The binder covered a patch of strands and adjoining loops on a carboxypeptidase-like regulatory domain-containing protein from Bacteroidota. Exposed phenylalanine, leucine and isoleucine side chains lay around a strand glycine, with charged residues nearby. All structures and outcomes here are computational predictions, and none has been measured experimentally.

Target sequence: MKKLLYIFLFISFSAVSFSGNSDKEKKVIATTQKTLAGKITDVTGESIAGAKITINETGETFFADLEGNFKLTVKTDKVYSISINTIGFQPLEVKSNTLSLFSDLSLKELN

The starting design, a 69-residue minibinder that met this patch with its second and third helices, was the first reference: SEEVDRLADEVVDLIARALKKYPDDPKLQRILKQVYDQLSYYRNTGEASDKEIKDFVDTHADRLKKLLQ

Modelled complex:
Amino acid sequence: MKKLLYIFLFISFSAVSFSGNSDKEKKVIATTQKTLAGKITDVTGESIAGAKITINETGETFFADLEGNFKLTVKTDKVYSISINTIGFQPLEVKSNTLSLFSDLSLKELN
Amino acid sequence: SEEVDRLADEVVDLIARALKKYPDDPKLQRILKQVYDQLSYYRNTGEASDKEIKDFVDTHADRLKKLLQ
Repeated sequence: MKKLLYIFLFISFSAVSFSGNSDKEKKVIATTQKTLAGKITDVTGESIAGAKITINETGETFFADLEGNFKLTVKTDKVYSISINTIGFQPLEVKSNTLSLFSDLSLKELN
Repeated sequence: SEEVDRLADEVVDLIARALKKYPDDPKLQRILKQVYDQLSYYRNTGEASDKEIKDFVDTHADRLKKLLQ
């Protein structure tokens, strides 16, 4: 009796959980990370090479290349705070949900 | 680490060679000097971990090698 009731509840829960979890896992896996990209310039539109891009909540860092282009991955489970820093420029902070594959970010020079 | 220092030294050499190869490109000269100054800052100040320095170097090395082809 106790074994049969346990097996019945386990099978029923597992069957529903697998179907729902499979769909939820697919959606979660499909949206667990996204790629963000763009270009970092000064206020005149000139490229800034080598800017440091930090996901503040995780400490993960990325760097812009010689043309000011950047690419990063971020989880889609929430909005993350992203800091952009380079020597000679004021820090810029943006939210991950404002970025895309074609983000244009402008930094202001230090006084 | 010694490996990160060697990789960083390689990028410094690539920058120096690119500066010499393109002396009449003022925009490229500015960009190359900016990358050099940032790498020097990270190496000399402790403001970057070995992983961050390696990631910086890896971001720039391939493009620098292509400039020197």

Gln38→Trp, in the binder's second helix, scored below the reference. The glutamine had hydrogen-bonded to the target's Thr86 and Ala49 backbone while lying against Gly50 and Ile87. The variant could not be placed with confidence, perhaps because a bulky indole fits poorly where a slender amide had been.

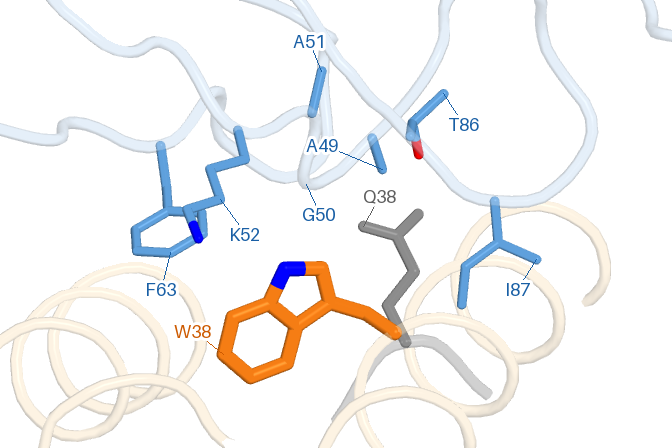
Gln38→Trp overlaid on the reference pose near target Ala49, Gly50, Thr86 and Ile87, with the old side chain gray, the new one orange and target residues blue. In every panel, a dashed line is a polar contact in that particular model; only those that persist from model to model count as bonds in the text.

Gln34→Phe, Glu47→Asp and Phe56→Val together also scored below it. Binder Gln34 had only grazed the target around Ile48, and Glu47 only target Lys52, whereas Phe56 in the third helix had covered target Gly50 and Phe63. No reliable pose emerged. Losing that ring was a plausible cause, though it was not tested alone.

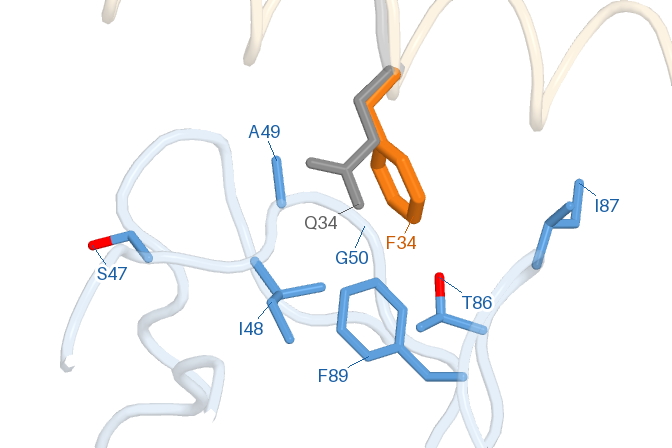
Gln34→Phe overlaid on the reference pose, beside target Ser47, Ile48, Ala49 and Phe89.

A variant with Gln38→His, Tyr41→Asp and Phe56→Gly scored below the reference. It changed the hydrogen-bonding amide, put a charge where tyrosine had rested on target Ile87, and removed the ring over target Phe63. Any of these might explain its uncertain placement.

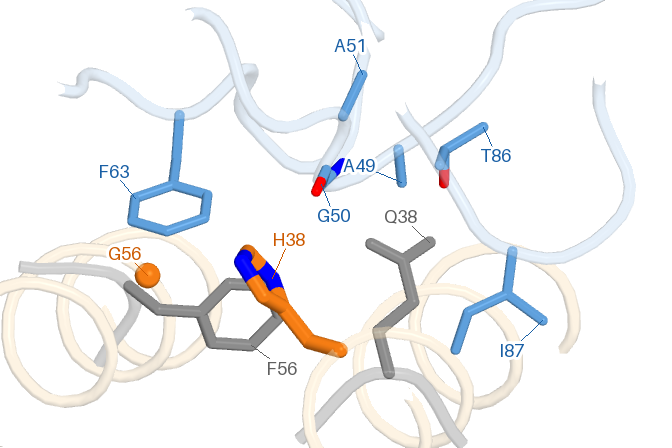
Gln38→His and Phe56→Gly overlaid on the reference pose, near target Gly50, Phe63, Thr86 and Ile87.

Pairing Tyr42→Phe with Phe56→Ile gave a score below the reference. Both original rings had leaned on target Phe63. The replacements were hydrophobic, yet the modeled pose was unreliable, suggesting that shape or the lost hydroxyl mattered.

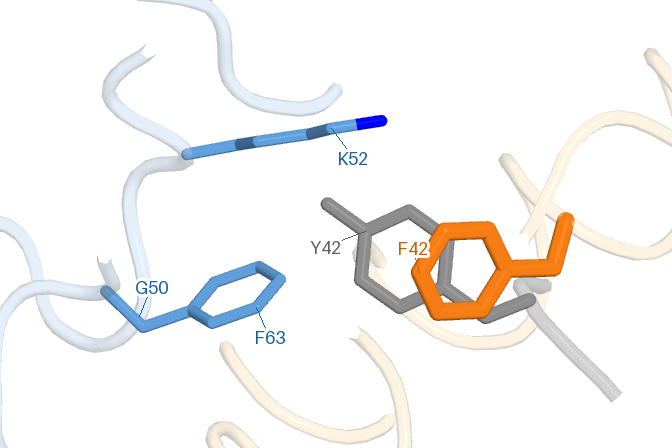
Tyr42→Phe overlaid on the reference pose, with target Gly50, Lys52 and Phe63.

Asp55→Glu with Phe56→Tyr scored below the reference as well. These third-helix neighbors had both touched target Phe63. An added hydroxyl or a longer acid may have been hard to accommodate there, but without a trustworthy pose the cause stayed open.

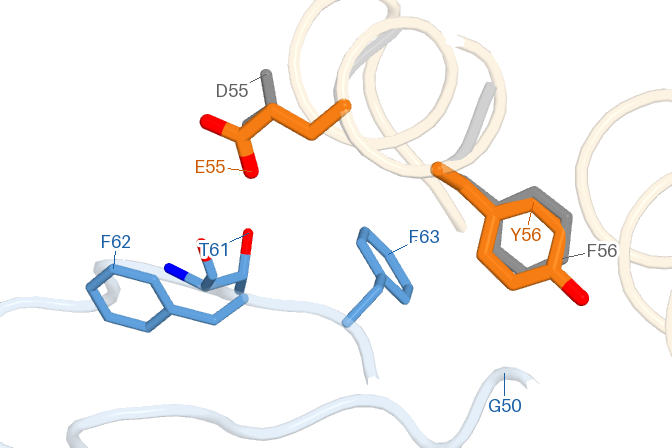
Phe56→Tyr and Asp55→Glu overlaid on the reference pose, near target Gly50, Thr61 and Phe63.

His60→Phe, in the third helix, scored far above the reference and replaced it. Histidine had hydrogen-bonded to the backbone of target Ala64 and lain against Asp65 and Leu66. Phenylalanine gave up the bond, kept the packing and reached target Gly50, so the site appeared to prefer a nonpolar group. Binder Val35 eased off target Leu66, and binder Gln38 left Ala49 and Gly50 and bonded to the Ile87 backbone.

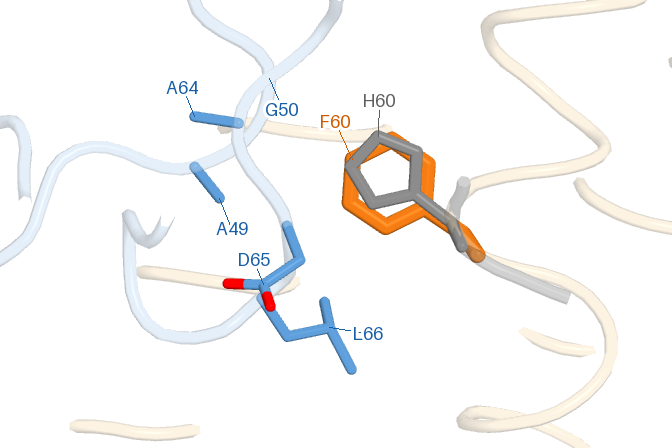
His60→Phe among target Gly50, Ala64, Asp65 and Leu66.

On that background, Tyr42→Leu, Phe56→His and Arg63→Pro scored below the reference. Leucine kept the contact with target Phe63 but not Lys52, and histidine kept Phe63 but not Gly50. Proline lost the salt bridge to target Glu67 and hardly reached Leu66. A polar ring at 56 may have suited this surface poorly, though the variant did not separate the edits.

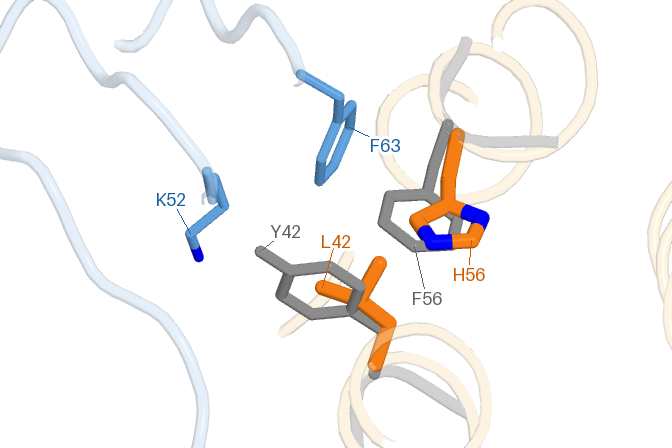
Tyr42→Leu and Phe56→His beside target Lys52 and Phe63, with the old binder overlaid on the new pose.

Pro26→Arg with Thr59→Val scored above the reference, and both were carried forward. Binder position 26 had no lasting target contact either way. Valine stayed against target Asp65 but lost threonine's contact with Phe63. The contacts did not explain the gain, although swapping a hydroxyl for a methyl beside binder Phe60 may have helped.

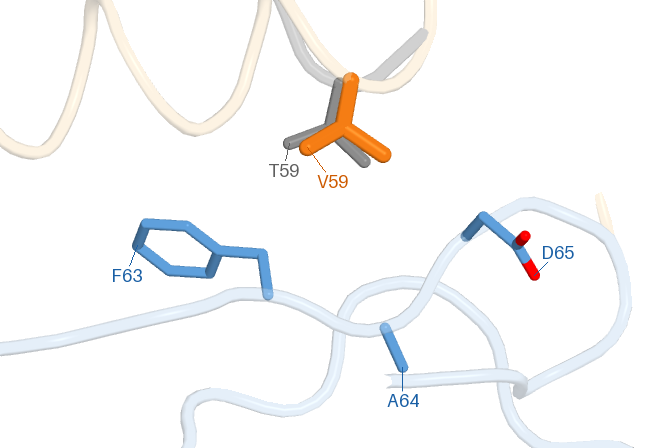
Thr59→Val near target Phe63, Ala64 and Asp65.

The combination of Asp37→Gly, Tyr42→Leu and Ala61→Arg scored above the reference and took its place. Binder position 37 only brushed target Ile87 before and after, and 61 had no persistent contact. Leu42 again held target Phe63 without Lys52, while binder Gln38 stopped packing against Ile87. Nothing in the contacts accounted for the improvement, but leucine was evidently acceptable at 42.

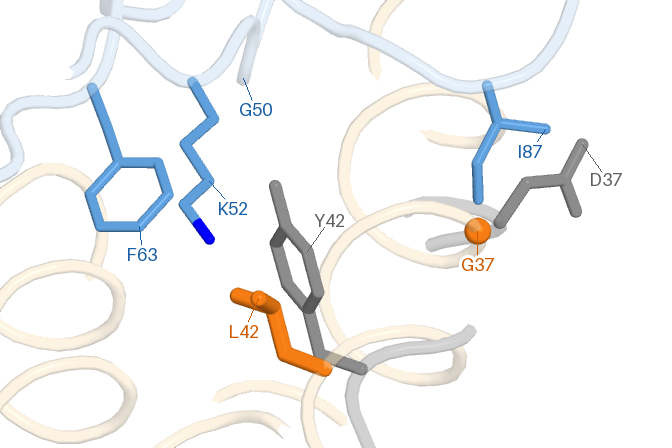
Tyr42→Leu and Asp37→Gly with target Gly50, Lys52, Phe63 and Ile87.

Arg63→Pro alone scored level with the reference and was not kept. The salt bridge to target Glu67 and most of the packing on Leu66 disappeared, while binder Gln38 gained packing and a backbone hydrogen bond at target Gly50. Either the bridge contributed little or these contacts offset it. This also made Phe56→His the likeliest liability in the earlier variant containing both.

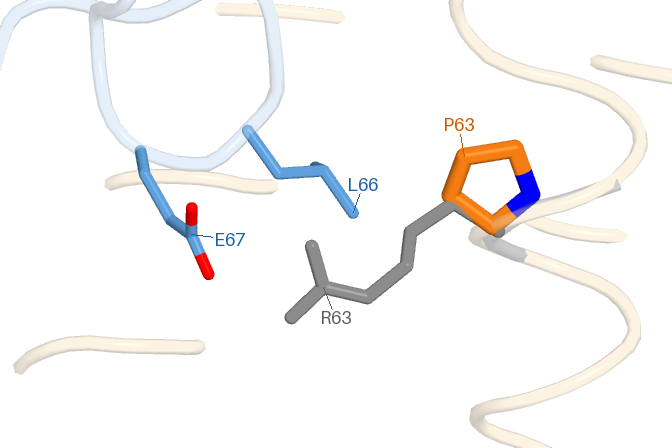
Arg63→Pro beside target Leu66 and Glu67.

With Ile15→Val, Lys20→Val and Leu32→Ala, the design scored far below the reference. None of these positions in the first and second helices held a steady target contact, and binder Gln38 even gained a hydrogen bond to target Thr86. The interface therefore offered no explanation. Shrinking Ile15 and Leu32 may have loosened the binder's own core.

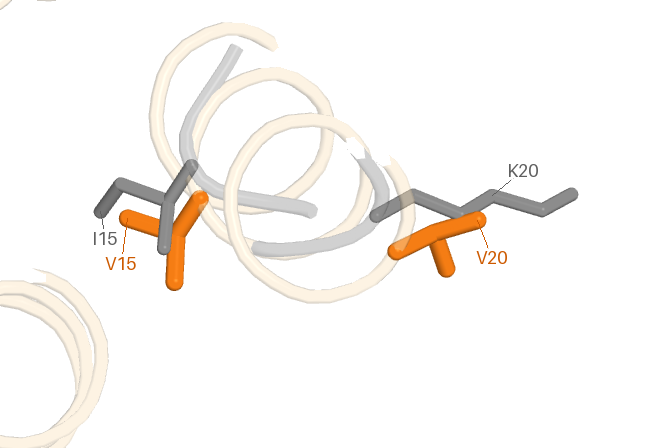
Ile15→Val and Lys20→Val, with no target residue close enough to draw.

Ile31→Tyr plus Val59→Leu scored below the reference. Tyrosine extended isoleucine's contact with target Leu66 to Glu46, Ser47 and Ala49, and leucine added target Phe63 to Asp65. Binder Arg30 also gained a salt bridge to target Asp42. Broader contact thus failed to help, possibly because the larger side chains strained the fit.

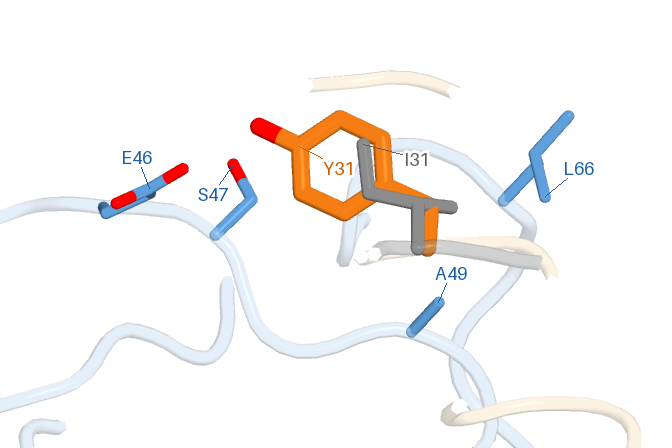
Ile31→Tyr against target Glu46, Ser47, Ala49 and Leu66.

Phe60→Leu scored about even with the reference, which stayed in place. Leucine retained target Asp65 and Leu66 but fell short of Gly50. Binder Val35 settled onto target Ala49, and binder Gln34 moved its hydrogen bonding from the Ala49 backbone to Thr86 and the Ile87 backbone. The earlier gain at 60 therefore seemed to owe more to hydrophobicity than to aromaticity.

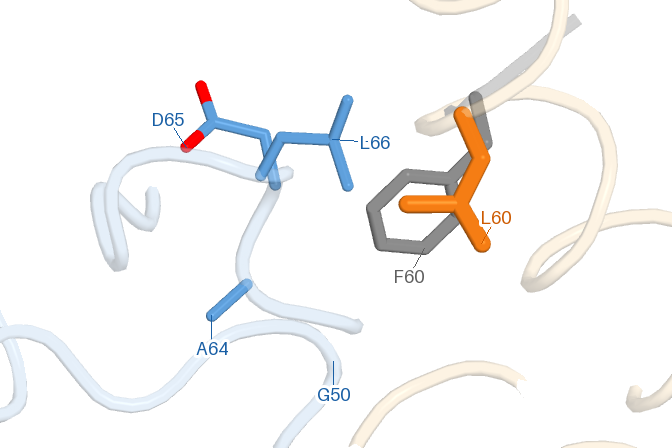
Phe60→Leu among target Gly50, Ala64, Asp65 and Leu66.

Asp25→Asn and Ser49→Thr left the score essentially unchanged and were set aside. Both were conservative edits in binder loops that made no sustained contact with the target before or after.

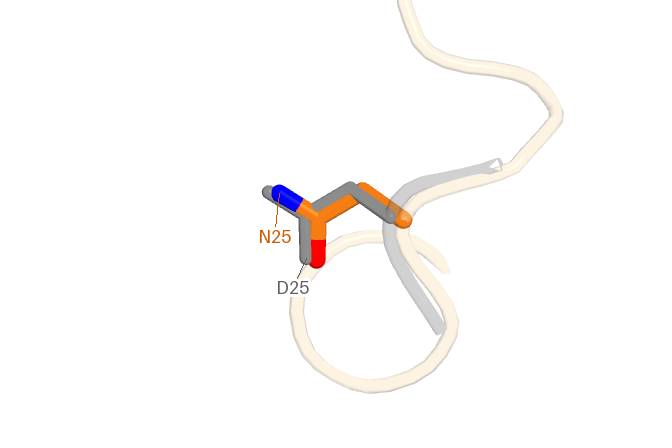
Asp25→Asn, with no target residue near enough to be shown.

Tyr41→Phe scored on a par with the reference and was not adopted. Either ring rested on target Ile87, which suggested that the hydroxyl added little to this nonpolar contact.

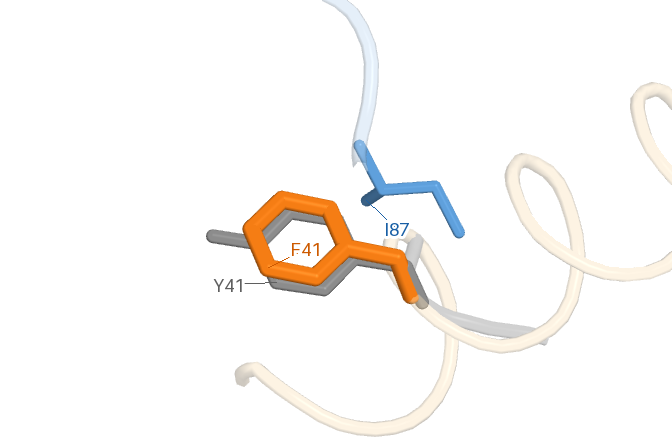
Tyr41→Phe against target Ile87.

Lys66→Glu made no appreciable difference to the score, so lysine remained. This third-helix position had no steady target contact with either charge, consistent with its tolerating the reversal.

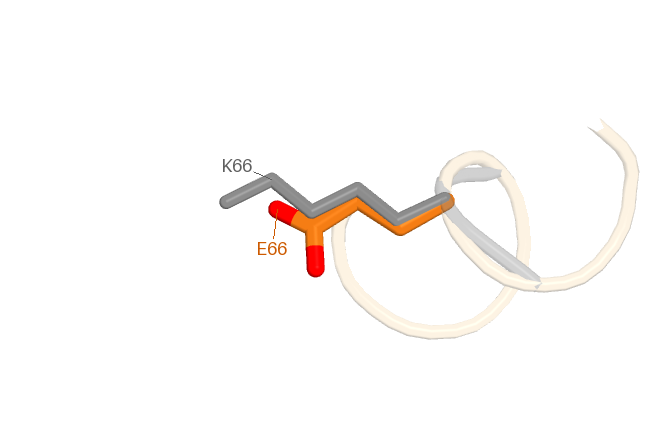
Lys66→Glu, with no target residue within drawing range.

Val35→Tyr with Phe56→Ile scored far below the reference. Valine had lightly touched target Ala49 and Leu66, and phenylalanine had covered Gly50 and Phe63. The binder took a different pose in which neither new residue engaged the target. Crowding at 35, loss of the ring at 56, or both may have displaced it.

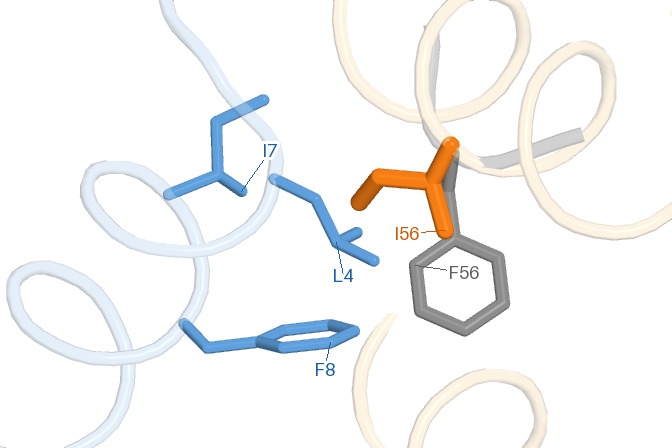
Phe56→Ile with target Leu4, Ile7 and Phe8, the old binder overlaid on the new pose.

The best design carried Pro26→Arg, Asp37→Gly, Tyr42→Leu, Thr59→Val, His60→Phe and Ala61→Arg. It scored far above the start, and its interface was predicted with confidence.

Final sequence: SEEVDRLADEVVDLIARALKKYPDDRKLQRILKQVYGQLSYLRNTGEASDKEIKDFVDVFRDRLKKLLQ

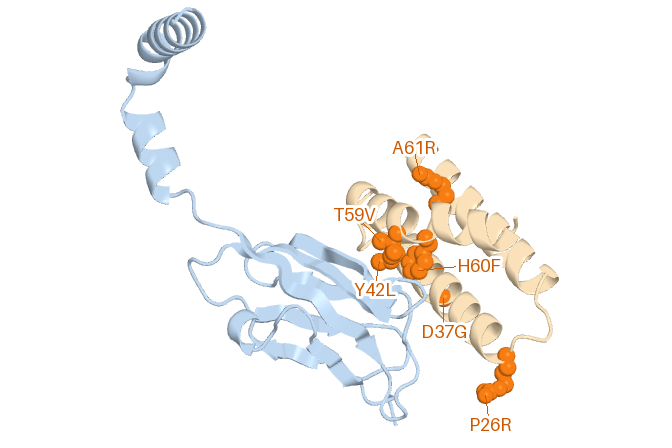
The final complex, target pale blue and binder pale orange, with side chains that differ from the start as orange spheres.

The predictions favored nonpolar cover over the target's Gly50, Phe63 and Leu66. The clearest preference was at binder position 60, for phenylalanine or leucine over histidine. Phe56 looked worth preserving, since every variant replacing it scored lower, although always alongside other edits. Around these, the favored binder had Ile31 on target Leu66, Leu42 on Phe63, Val59 on Asp65, and tyrosine or phenylalanine at 41 on Ile87.

Polar contacts lined the edge. Binder Arg30 paired with target Glu46, binder Glu52 with target Lys52, and binder Gln34 with the target's Ala49 backbone, though none was tested alone. The bridge from binder Arg63 to target Glu67 appeared dispensable. The predictions argued against tryptophan at binder position 38 and, less directly, against enlarging 31 and 59 together, placing tyrosine at 35, or trimming the binder's hydrophobic residues at 15 and 32.